# Point mutations in a nanobody against MJ1413

The target is the UPF0145 protein MJ1413 from Methanocaldococcus jannaschii, and the binder is a 120-residue nanobody (VHH).

Target sequence: MGGMITTTTPYIEGKKIIKYLGFVHGVASVYVTVKYYEDVKDAYERALRESEDTALIRMVDNAKKLGANAIIGINSNYAMVGEKGDMIMVGIYGTAVVVEEDG

Starting nanobody: QVQLVESGGGMVQPGGSLRLSCAASGFTFQDYSMSWVRRAPGKGPEWVSYISSAGQSTAYADSVKGRFTISRDNAKNTLYLQMNSLKPEDTALYYCARLKRWSGWEYDYWGQGTQVTVSS

A model of the two together, with the target as the first chain:
Amino acid sequence: MGGMITTTTPYIEGKKIIKYLGFVHGVASVYVTVKYYEDVKDAYERALRESEDTALIRMVDNAKKLGANAIIGINSNYAMVGEKGDMIMVGIYGTAVVVEEDG
Amino acid sequence: QVQLVESGGGMVQPGGSLRLSCAASGFTFQDYSMSWVRRAPGKGPEWVSYISSAGQSTAYADSVKGRFTISRDNAKNTLYLQMNSLKPEDTALYYCARLKRWSGWEYDYWGQGTQVTVSS
């Protein structure tokens, strides 16, 4: 999985965009599971991290399928979902591009 | 200090099975997503599979989907890869890799690898 540049900015200093490949995203949902002796706040933060990590990987996978070597303008949204509000859903998105050295 | 130690590799006939293990120490294993990455002779690293920190999400390279299963036991600090229906093209050195937090697909620690050889 090496070689994909990811950034929240609209460009990468020192690189120029030679192709815009389009919108990409990754989505993940995880249950919040409170472990024995665990603070509930820690369980929510761990579930959020797990969902974010998974969503990010899915977005990168999707960008690679388009032939991208970078994703710019990355942003994320999340929601509590599920019947009891016990799932965290994260969506991460950006613009898949091909960049090369500027010059 | 972070350690990742792979085991379970070996020589197997096409169609056979192996189960790889990766023993983790020196860090809070349950907080990290993990991957298996392989390197075939004369080739660069190829991502094989991913598992999220608590194991709720997994992903596989297209070349191994339906044949390989990643799993983890956070109580034993161990990552696994069950490999079924092995093919000669699965021959490679298999590495356990820890995903760097906040980095997407960057890995900050690797094991030494365990050799898998699939031949008649």

The site centers on a helical stretch of the target, from Arg46 to Lys65. It is rich in charge, with acidic Glu50, Asp53 and Asp61 among basic Arg49 and Arg58, but it also offers Thr54 and the hydrophobic Leu56, Ile57 and Val60. A strand (Ser29 to Tyr31) and loop residues such as Thr6 and Lys35 complete it.

Every effect below rests on how a structure prediction rates the interface, so structures and outcomes alike are computed, not measured. Numbering is sequential along each chain and follows no antibody scheme. The starting nanobody cannot be placed on the target with confidence.

## Trial 1: G104I

With G104I in place, the binder is predicted to underperform the starting design. The mutation puts a branched hydrophobic side chain on a flexible glycine position in CDR3. Neither version settles into a reliable pose, so contacts can't explain the drop. Gly104 stays.

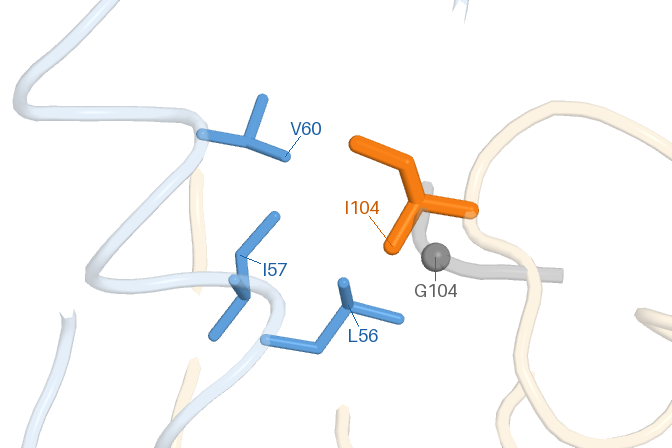
G104I, with the old residue in gray, the new one in orange, and target Leu56, Ile57 and Val60 in blue. Here and below, any dashes link polar atoms that lie close in one sampled model; the text counts only contacts that most of the models share.

## Trial 2: A59P

The model suggests that A59P has little effect on recognition of the target. Proline restricts the backbone at this CDR2 position, but it finds no consistent partner on the target. The starting design remains the best so far.

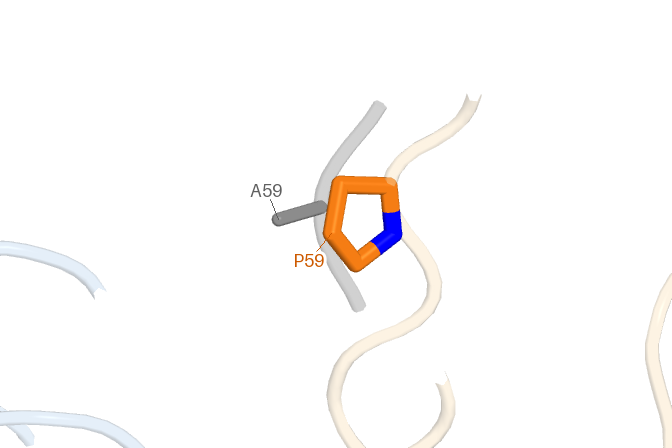
A59P, with no target residue near enough to be drawn.

## Trial 3: A59V

A59V is predicted to improve binding by a large margin. Where the alanine version has no dependable pose, the binder's Val59 rests against target Ile57 and Arg58. Valine's branched side chain plausibly reaches the isoleucine and the nonpolar stem of the arginine better than a lone methyl group can. A59V is carried forward.

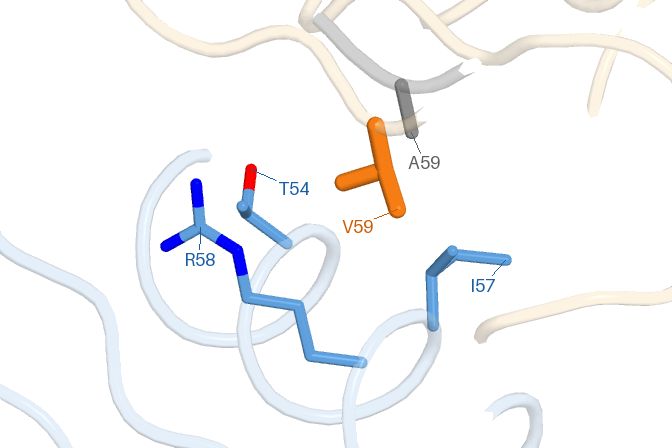
A59V beside target Thr54, Ile57 and Arg58.

## Trial 4: G104Y

In terms of predicted binding, G104Y probably makes the nanobody inferior to the best design so far. Gly104 in CDR3 only grazes target Asp53 and Leu56. Tyr104 hydrogen-bonds to target Arg49 and Glu52 and lies against Arg49 and Asp53.

Other changes look favorable too: binder Asp31 gains a salt bridge to target Lys35, and binder Arg101 no longer sits close to the like charge of target Arg49. These contacts don't explain the result. Since isoleucine also fares poorly here, the loop may need glycine's small size or flexibility. Gly104 is kept.

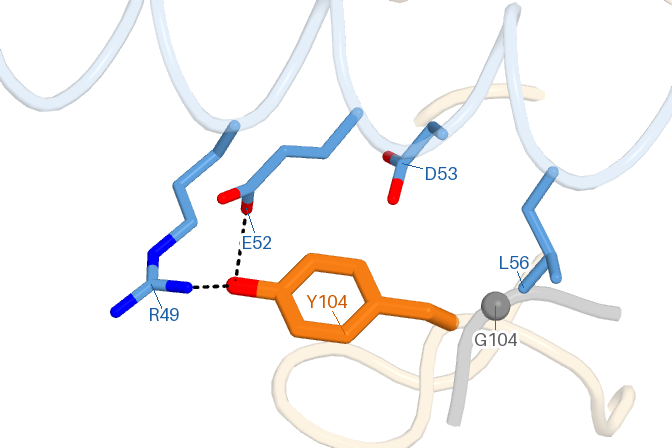
G104Y with target Arg49, Glu52, Asp53 and Leu56.

## Trial 5: V59Q

With V59Q in place, the binder roughly matches the best design so far in the prediction. Valine's packing against target Ile57 and Arg58 gives way to a hydrogen bond from Gln59 to target Asp61, and the pose shifts.

Binder Gln56 and the backbone of Ala54 now hydrogen-bond to target Glu50, and binder Asp31 pairs with target Arg49. Meanwhile, binder Tyr50 loses its hydrogen bonds to target Thr54 and its packing against Asp53. This looks like an even trade, and it suggests that position 59 can serve through either polar or nonpolar contact. Val59 stays.

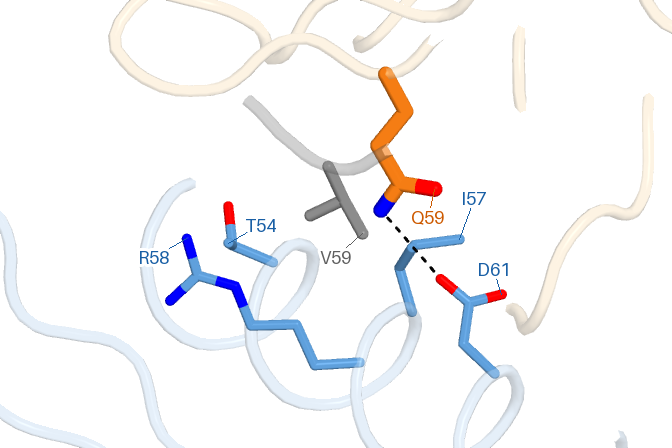
V59Q with target Thr54, Ile57, Arg58 and Asp61.

## Trial 6: A54K

The model suggests that A54K severely hinders recognition of the target. Ala54 in CDR2 just brushes target Glu50, so a lysine might seem well placed for a salt bridge. Instead, the binder no longer has a reliable pose. The long side chain may not fit, though there are no contacts to confirm that. The mutation is dropped.

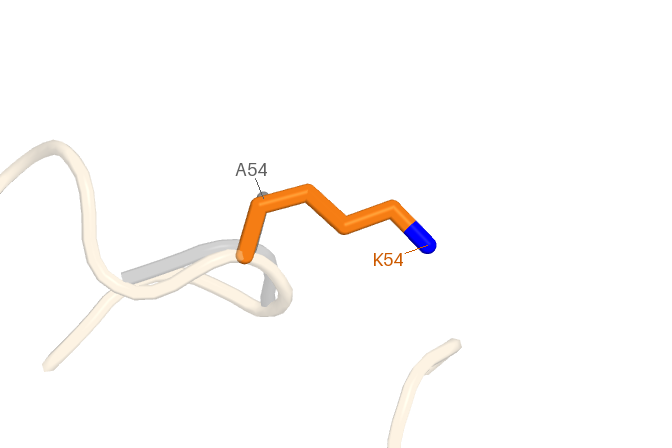
A54K, with the old binder laid onto the new pose and no target residue near enough to be drawn.

## Trial 7: A54S

A54S is expected to improve binding to the target. In place of alanine's glancing contact, binder Ser54 hydrogen-bonds to target Glu50 through both its side chain and its backbone.

Serine adds only a hydroxyl, a good donor for a carboxylate. Taken with the lysine result, this suggests that the position rewards a short donor more than an opposite charge on a long side chain. A54S joins A59V in the best design so far.

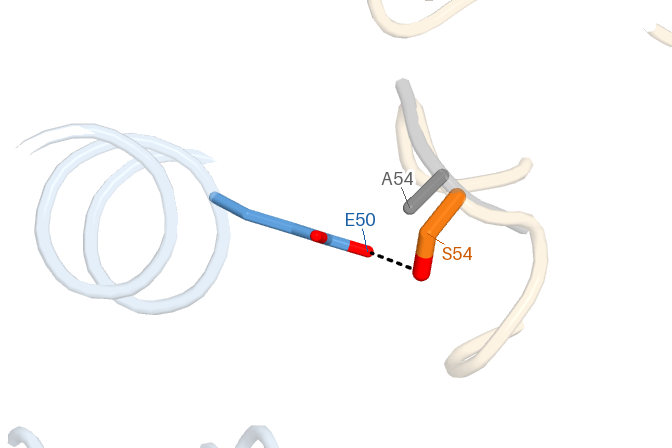
A54S beside target Glu50.

## Trial 8: D31W

For modelled binding, D31W makes the nanobody inferior to the best design so far. Asp31 in CDR1 makes only marginal contact with target Lys35, while Trp31 leans on target Arg46.

Elsewhere, binder Arg101 and Trp102 gain packing against target Arg49 and Glu52, respectively, but binder Tyr50 loses its packing against target Asp53. That loss may matter, as may replacing an acid with a bulky ring near basic target residues. Asp31 stays.

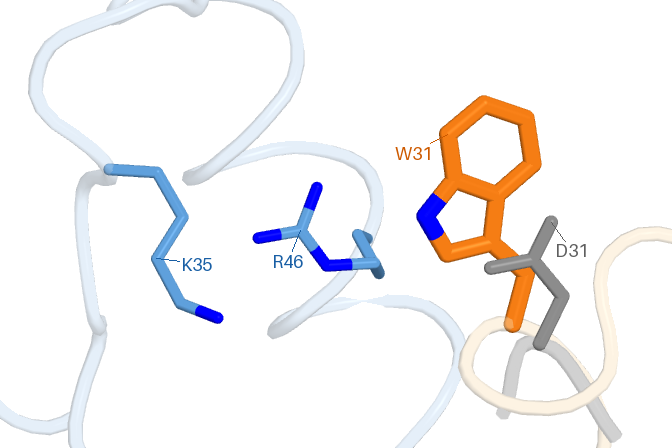
D31W with target Lys35 and Arg46.

## Trial 9: S57H

With S57H in place, the binder is predicted to do about as well as the best design so far. Ser57 in CDR2 sits against target Thr54. His57 keeps that contact, hydrogen-bonds to the backbone of target Ser29, and meets target Arg58 with both packing and a hydrogen bond.

Nearby, target Ile57 loses its contact with binder Val59 and gains one with framework Trp47. The gains may be offset by this rearrangement, and the mutation is not kept.

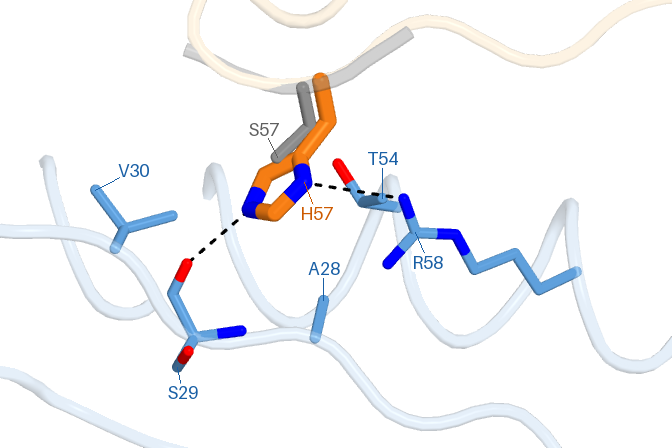
S57H with target Ala28, Ser29, Val30, Thr54 and Arg58.

## Trial 10: S57Y

The model suggests that S57Y hinders recognition of the target. Tyr57 retains serine's contact with target Thr54, adds packing against Val30 and, like histidine, bonds to the Ser29 backbone.

Despite some gains elsewhere, its CDR2 neighbors suffer. Binder Ser54 loses its backbone hydrogen bond to target Glu50, and binder Gln56 loses its hold on target Val30 and the Tyr31 backbone. The larger ring likely displaces a loop that is already well seated. Ser57 is retained.

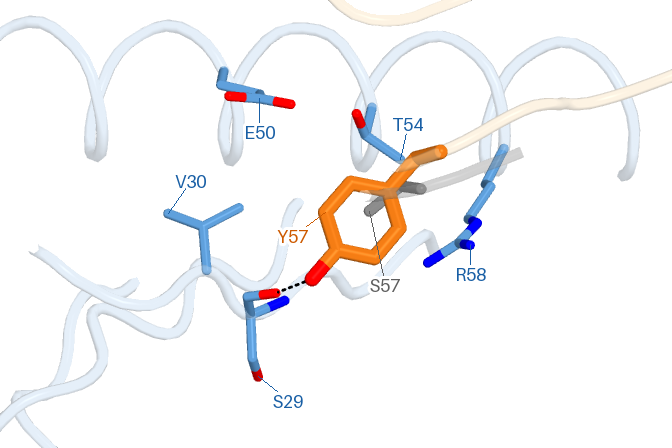
S57Y with target Ser29, Val30, Glu50, Thr54 and Arg58.

## Trial 11: S57D

S57D slightly improves computed binding to the target. Binder Asp57 still rests on target Thr54, as serine does, and adds a salt bridge to target Arg58. Binder Ser33 also gains packing against target Asp53.

A short acid seems able to meet the arginine without disturbing the rest of CDR2. The small benefit is reasonable, since charged groups give up favorable interactions with water when they pair. S57D is carried forward.

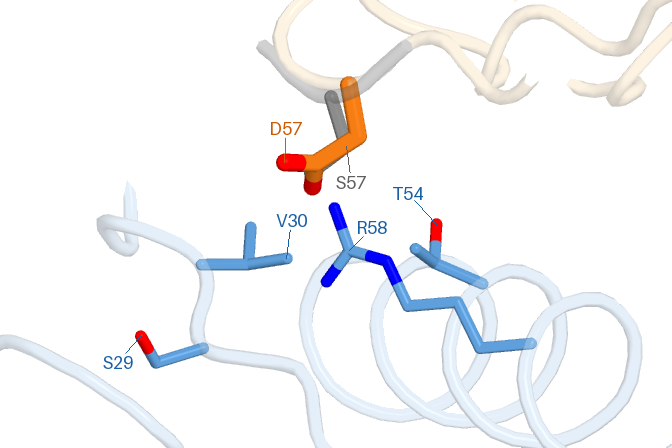
S57D with target Ser29, Val30, Thr54 and Arg58.

## Trial 12: S33N

In terms of predicted binding, S33N leaves the nanobody far inferior to the best design so far. Ser33 in CDR1 both hydrogen-bonds to target Asp53 and fits closely against it. Asn33 keeps only the hydrogen bond, and binder Tyr50 and Leu99 also lose their packing against Asp53.

New salt bridges, from binder Arg101 to target Asp53 and binder Asp31 to target Lys35, don't compensate. The likely reading is that the fit around Asp53 is too tight for the larger amide. Ser33 stays.

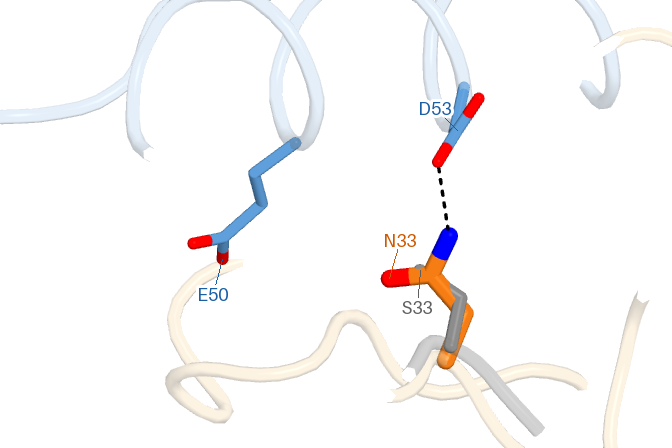
S33N with target Glu50 and Asp53.

## Trial 13: R101Q

With R101Q in place, the modelled binder is about level with the best design so far. Arg101 in CDR3 lies near target Arg49, another positive charge, whereas neutral Gln101 only skims it. Binder Trp105 also picks up contact with target Ile57.

Removing a repulsion sounds helpful, but this one may cost little, as flexible side chains can be screened by solvent. Arg101 is kept.

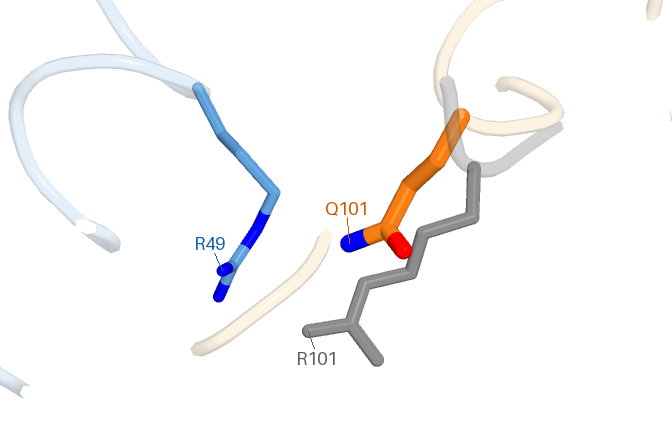
R101Q beside target Arg49.

## Trial 14: D57Q

The model suggests that D57Q leaves recognition of the target about the same. Binder Gln57 keeps the packing against target Thr54, replaces the Arg58 salt bridge with a hydrogen bond, and reaches the target's Ser29 backbone.

Binder Leu99 moves its packing from target Asp53 to Ile57, while binder Ser33 loses packing against Asp53 and Ser53 loses its bond to target Glu50. The changes appear to balance, so a negative charge at position 57 does not look essential. Asp57 stays.

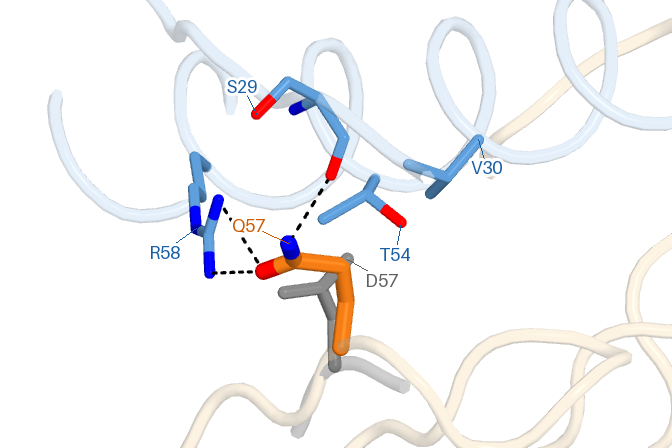
D57Q with target Ser29, Val30, Thr54 and Arg58.

## The final design and what this target wants

The best design overall carries A54S, S57D and A59V, all in CDR2. It ranks far above the start in predicted binding, and its interface is modelled with moderate confidence.

Final nanobody: QVQLVESGGGMVQPGGSLRLSCAASGFTFQDYSMSWVRRAPGKGPEWVSYISSSGQDTVYADSVKGRFTISRDNAKNTLYLQMNSLKPEDTALYYCARLKRWSGWEYDYWGQGTQVTVSS

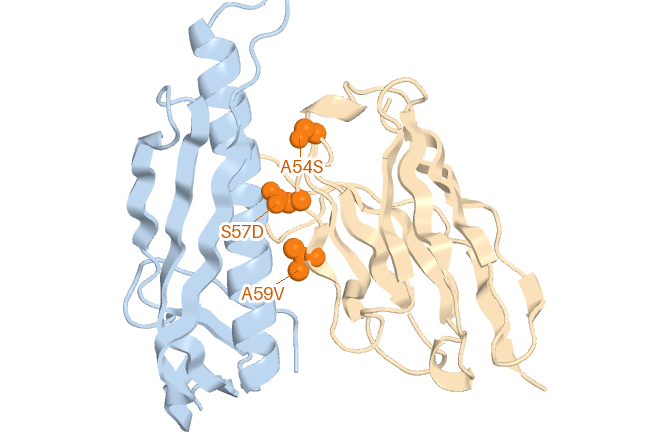
The final complex, with the target in pale blue, the binder in pale orange, and the side chains from A54S, S57D and A59V as orange spheres.

The predictions favor a binder that lays CDR2 along the target helix. Binder Ser52, Ser53 and Ser54 supply small hydrogen-bond donors to target Glu50. Binder Tyr50 covers target Asp53, Thr54 and Ile57 and bonds to Thr54, while binder Ser33 and Leu99 fit around Asp53. Further out, binder Gln56 holds the target strand, Trp47 meets target Asp61, Asp62 pairs with target Lys65, and Trp105 lies on target Thr6 and Val60, though no trial tests these outer positions.

At binder position 59, the predictions favor a side chain that reaches the helix, with valine and glutamine doing comparably well. At 57 they favor a modest polar residue that engages target Arg58, either aspartate or glutamine. Serine is the best of the residues tried at 33 and 54, and glycine appears best at 104.

The main thing to avoid is bulk where a smaller residue already fits: asparagine at 33, lysine at 54, tyrosine at 57, tryptophan at 31, and isoleucine or probably tyrosine at 104. Several of these add contacts and still rank lower, so the predictions favor preserving the close fit around target Glu50 and Asp53 over collecting new interactions.